Researcher: Which surface does this nanobody cover on its target, a DUF4286 family protein from Bacteroidota?

The target sequence is: MYIYNVTINIDETIHQEWLVWIENHIREMLATGRFLSARLIQVLVEEETGGVTYSIQYTADSRKSF

The starting binder is: QVQLVESGGGSVQAGGSLRLSCAASGSTVSNLILGWYRQAPGKQRELVAAIFSDGRTHYADFVKGRFTISRDNAKNTVYLQMNSLKPEDTAVYYCKAYDHSALYLPGRGDYWGQGTQVTVSS

Modeller: It covers a strand and a neighbouring helix. The binder's CDR3 loop pairs backbone to backbone with target T7 in the strand, while CDR1 and CDR2 meet the helix around target W21. Numbering runs sequentially along each chain, with no antibody scheme. All structures and outcomes here are computed predictions, untested by experiment.

Researcher: Take the best design so far as the parent sequence each time. Is S53->D + L103->I + G107->D a downgrade?

Modeller: Yes, a large predicted downgrade. In the parent, S53 hydrogen-bonds to target W21, L103 rests against target Y4, V6, Y58 and F66, and G107 pairs with the backbone of target T7. The variant cannot be placed reliably, and no single mutation can be blamed.

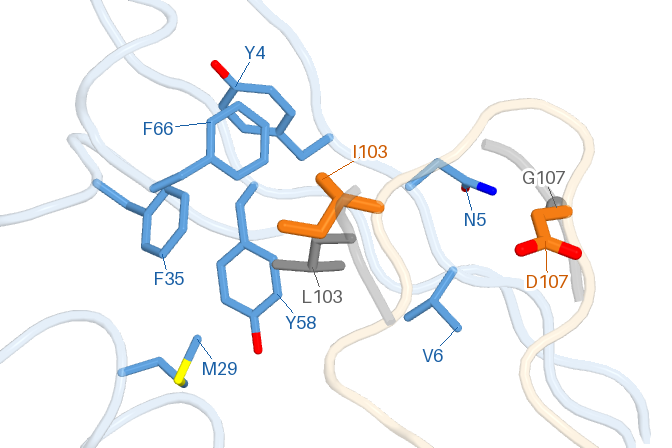
L103->I and G107->D near target Y4, V6, Y58 and F66, with old side chains gray, new ones orange and target residues blue. These views use one predicted model apiece and draw its polar contacts as dashes; the text counts only contacts that most of the models share.

Researcher: Should R56->E bind worse than the parent sequence?

Modeller: Yes, it is expected to bind far worse. R56 in CDR2 only grazes target W21, yet glutamate leaves no dependable pose. Repulsion from nearby target E17 is possible, but the contacts do not establish a cause.

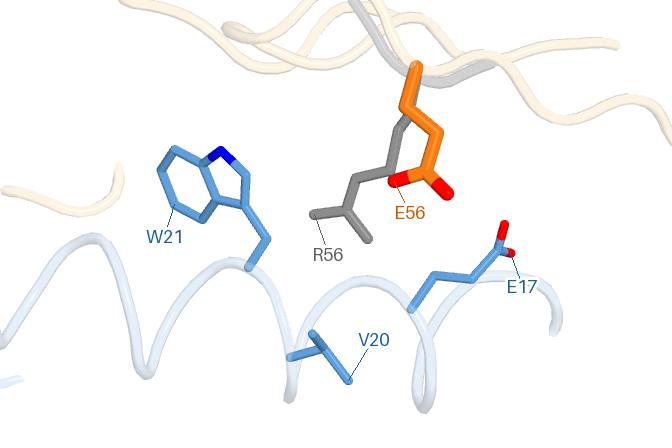
R56->E laid onto the parent's pose, beside target E17, V20 and W21.

Researcher: Can G109->N out-bind the parent sequence?

Modeller: No, it is predicted to fall far short. This CDR3 position keeps its backbone hydrogen bond with target T7 and adds packing against target V6, while binder Y104 loses target F66. Fitting a side chain here may strain the loop.

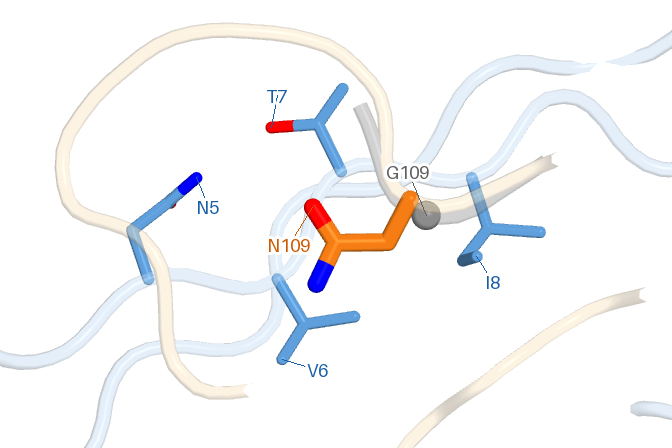
G109->N beside target N5, V6, T7 and I8.

Researcher: Is F52->W + L103->T + G109->D predicted to be an improvement?

Modeller: No, a large step backward. In CDR2, W52 meets target E17, W18 and W21 as phenylalanine does, and binder D109 stays paired with target T7. The smaller, more polar T103 gives up leucine's hydrophobic packing and merely brushes target Y4 and N5. That may hurt, though so may replacing the glycine.

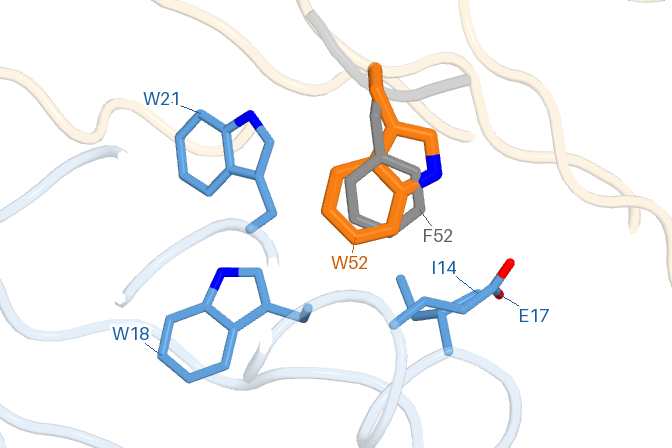
F52->W beside target I14, E17, W18 and W21.

Researcher: Does I33->L + F52->I + G107->Y improve binding?

Modeller: No, the prediction is a severe regression, without a trustworthy pose. Binder I33 and F52 normally lie against target W21, and G107 pairs with target T7. Losing an aromatic ring at the helix or crowding the strand could each be responsible.

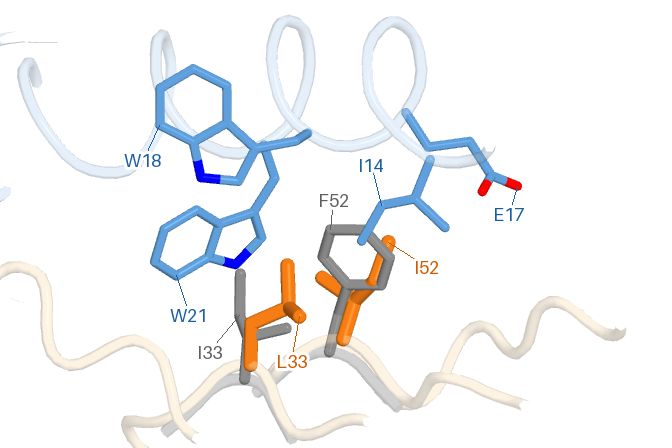
F52->I and I33->L near target I14, E17, W18 and W21.

Researcher: Would A102->V + L103->F + G109->T be a stronger or weaker candidate?

Modeller: Much weaker, by prediction. V102, like alanine, hardly engages the target, while F103 adds target F35 to leucine's contacts. T109 keeps its backbone bond to target T7, but binder G107 loses its own. The extra packing seemingly cannot offset poorer strand pairing.

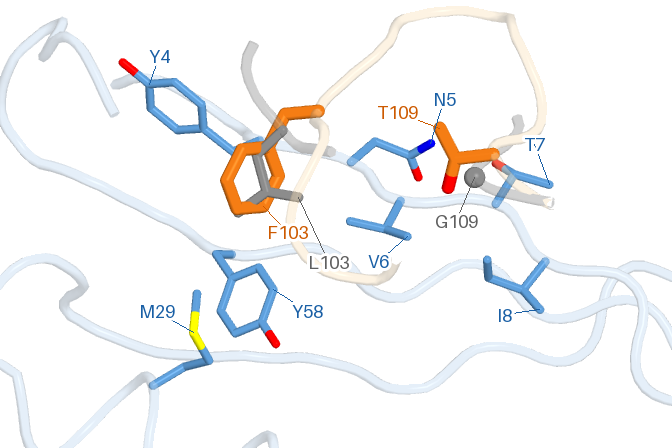
L103->F and G109->T near target Y4, V6, T7 and Y58.

Researcher: Should S53->T + S101->N + Y104->D be considered a downgrade?

Modeller: No, a predicted upgrade, and it becomes the parent sequence. T53 keeps the hydrogen bond to target W21 and, with an extra methyl group, also packs against it. In CDR3, N101 newly skims target H25 and M29, D104 gives up tyrosine's packing with target F66, and L103 gains target F35. The credit cannot be divided among the mutations.

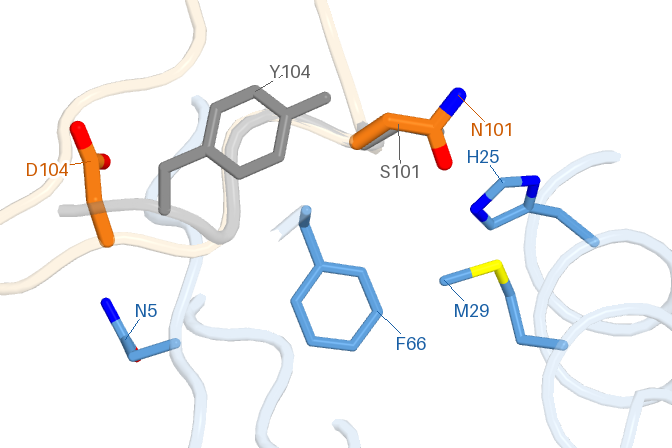
Y104->D and S101->N near target N5, H25, M29 and F66.

Researcher: Should G109->A bind worse than this new parent?

Modeller: Yes, far worse in the model. Alanine retains the backbone bond with target T7 and touches target I8, while binder A50 loses target I14. Even a methyl group is costly, suggesting that the loop needs glycine's small size or backbone freedom.

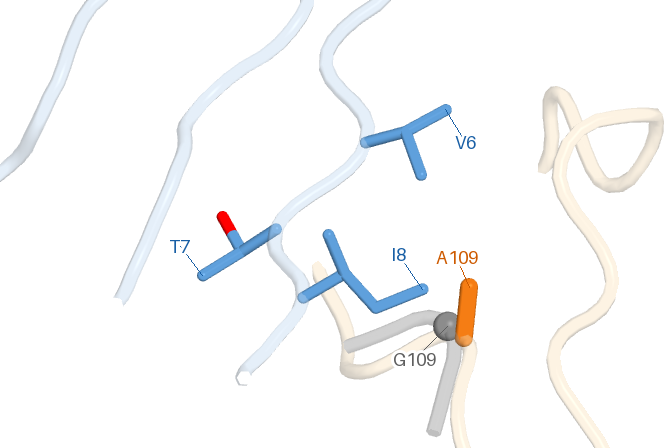
G109->A beside target V6, T7 and I8.

Researcher: Can Y98->F + D99->V + L105->I out-bind the parent sequence?

Modeller: No, its predicted binding falls far short, with no reliable placement. In the parent's CDR3, Y98 lies against target I8 and I10, while D99 and L105 only graze the strand. The contacts do not explain the drop, though the loop's shape might be disturbed.

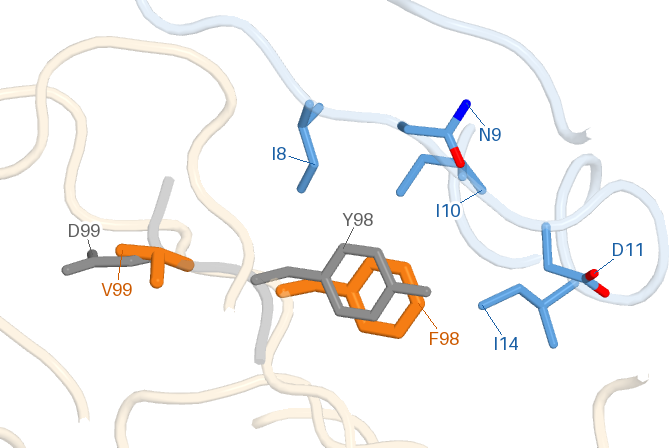
Y98->F and D99->V near target I8, N9 and I10.

Researcher: Is P106->G predicted to improve on the parent sequence?

Modeller: Yes, an improvement, and it is carried forward. Proline makes no lasting target contact, and glycine only brushes target N5. Nearby, binder L103 gains packing with target N5, and binder D104 with target F66. Removing proline's rigid ring may let CDR3 settle more closely.

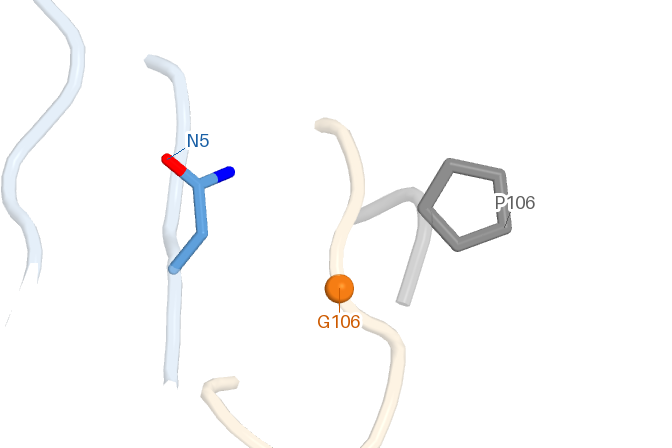
P106->G beside target N5.

Researcher: Does Y98->L represent an improvement in binding?

Modeller: Yes, a computed improvement, so it joins the parent sequence. Leucine keeps target I8 but lets go of I10, and binder K96 adds a hydrogen bond to target N9. A smaller hydrophobic side chain may give that lysine room to reach.

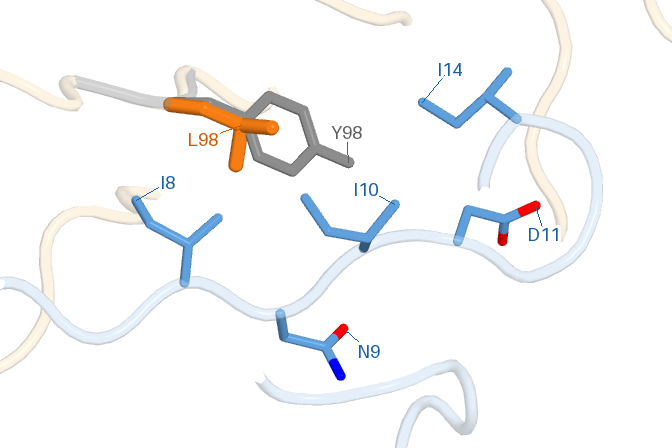
Y98->L near target I8, N9 and I10.

Researcher: Would H100->Y make a stronger or weaker candidate?

Modeller: Far weaker, the prediction suggests. Like histidine, tyrosine sits among target I8, W18, W21, I22 and H25 and hydrogen-bonds to W18, and it also reaches target I56. However, binder K96 loses its added bond, L98 loses target I8 and L103 loses target N5. The larger ring may displace the rest of CDR3.

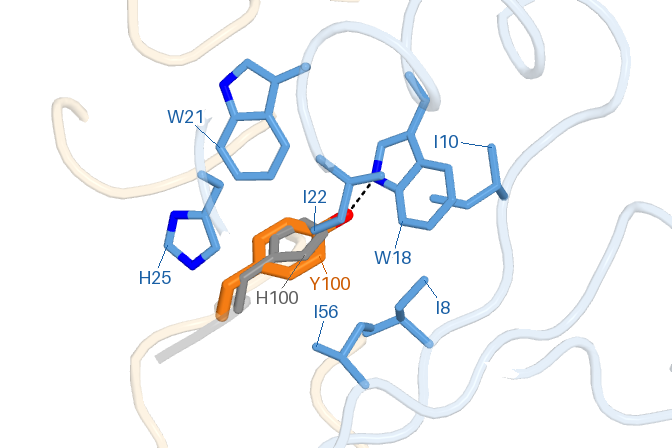
H100->Y among target I8, W18, W21, I22, H25 and I56.

Researcher: Is K96->T + H100->V + D104->Y a downgrade?

Modeller: Yes, a steep predicted downgrade, with no credible pose. Binder D104 hardly touches target F66 in the parent, whereas K96 bonds to target N9 and H100 sits between strand and helix. Shorter side chains probably cannot do those jobs, although their effects are not separated.

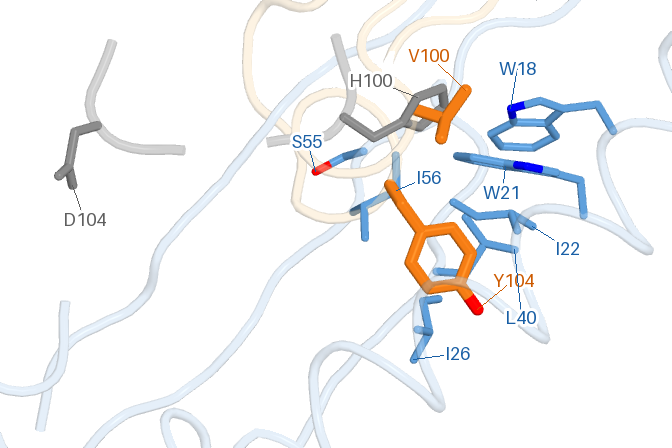
H100->V and D104->Y laid onto the parent's pose, with target W18, W21, I22 and I56.

Researcher: Should L103->E bind worse than the parent sequence?

Modeller: Yes, its modelled binding is much worse. Leucine nestles against target Y4, N5, V6, F35 and Y58. Glutamate instead forms a salt bridge with target R27 in a different pose, presumably because burying a charge in that largely hydrophobic patch is costly.

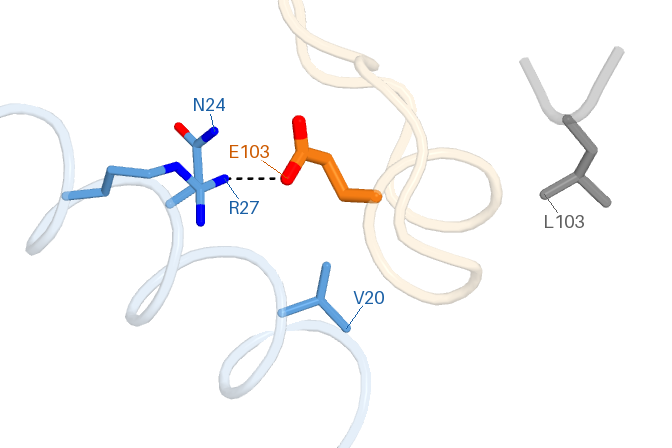
L103->E with the parent laid onto the new pose, near target V20, N24 and R27.

Researcher: Can H100->I + R108->F + D110->F out-bind the parent sequence?

Modeller: No, it is expected to fall far short, and its placement is uncertain. In the parent, H100 hydrogen-bonds to target W18, R108 forms a salt bridge with target E47, and D110 bonds to the backbone of target N9. Nonpolar side chains cannot make these bonds, which may explain the combined loss.

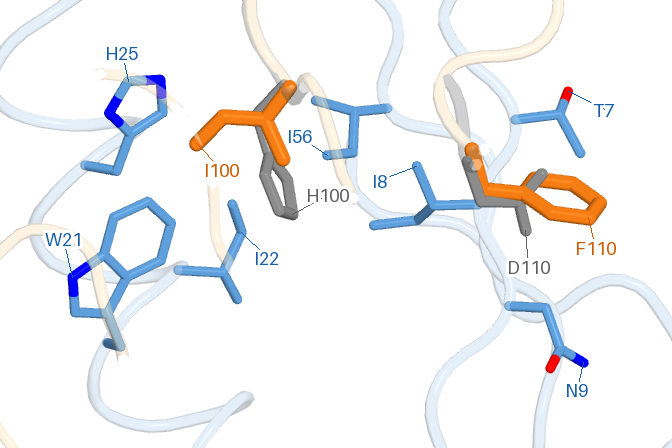
H100->I and D110->F near target T7, I8, N9, W21 and H25.

Researcher: Is H58->T predicted to be an improvement?

Modeller: No, a big step backward. H58 in CDR2 leans on target I14 and hydrogen-bonds to target E17. Threonine, probably too short, holds neither. The pose shifts, with binder L47 losing target D11, F52 losing target I14 and D110 losing its bond to target N9.

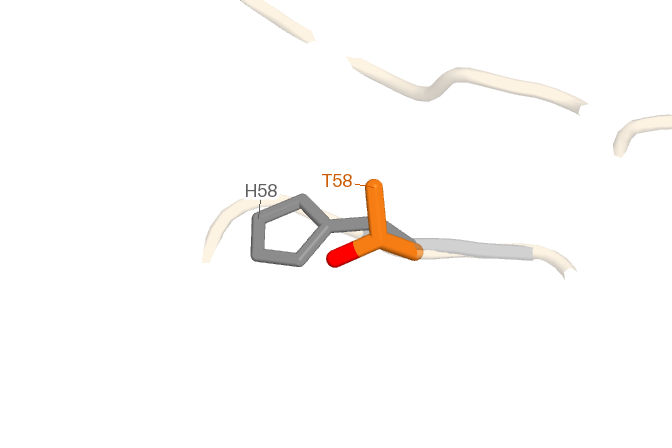
H58->T with the parent laid onto the new pose, and no target residue close enough to draw.

Researcher: Which design is best overall?

Modeller: The one carrying S53->T + Y98->L + S101->N + Y104->D + P106->G, which is predicted to bind far better than the start and has a confidently modelled interface.

Its sequence is: QVQLVESGGGSVQAGGSLRLSCAASGSTVSNLILGWYRQAPGKQRELVAAIFTDGRTHYADFVKGRFTISRDNAKNTVYLQMNSLKPEDTAVYYCKALDHNALDLGGRGDYWGQGTQVTVSS

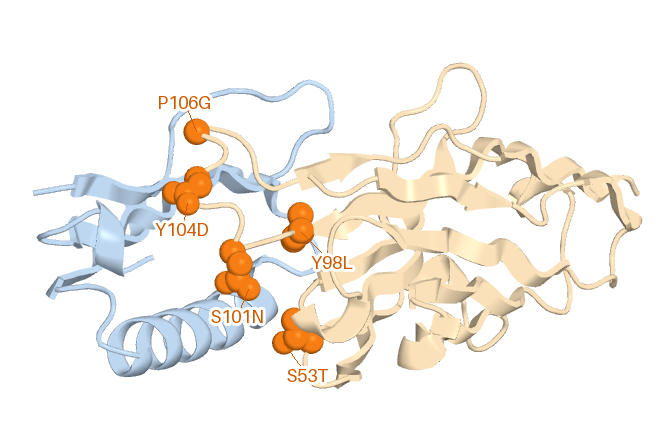
The final complex, with the target pale blue, the binder pale orange and side chains that differ from the start as orange spheres.

Researcher: What does this target want from a binder?

Modeller: Along the strand, the predictions favor binder glycines at 107 and 109 pairing with target T7, with the clearest evidence for 109. Around them, binder K96 and D110 hydrogen-bond to target N9, R108 pairs with target E47, and leucine at 98 covers target I8. Glycine is preferred to proline at binder position 106.

At the helix, they favor binder H100 and H58 for combining packing with hydrogen bonds, and I33, F52 and T53 around target W21. Binder L103 suits the hydrophobic patch around target V6 and Y58.

They argue against any side chain at binder position 109, glutamate at 56 or 103, a larger ring at 100 and a shorter side chain at 58. An added contact tends not to pay when it costs existing ones elsewhere.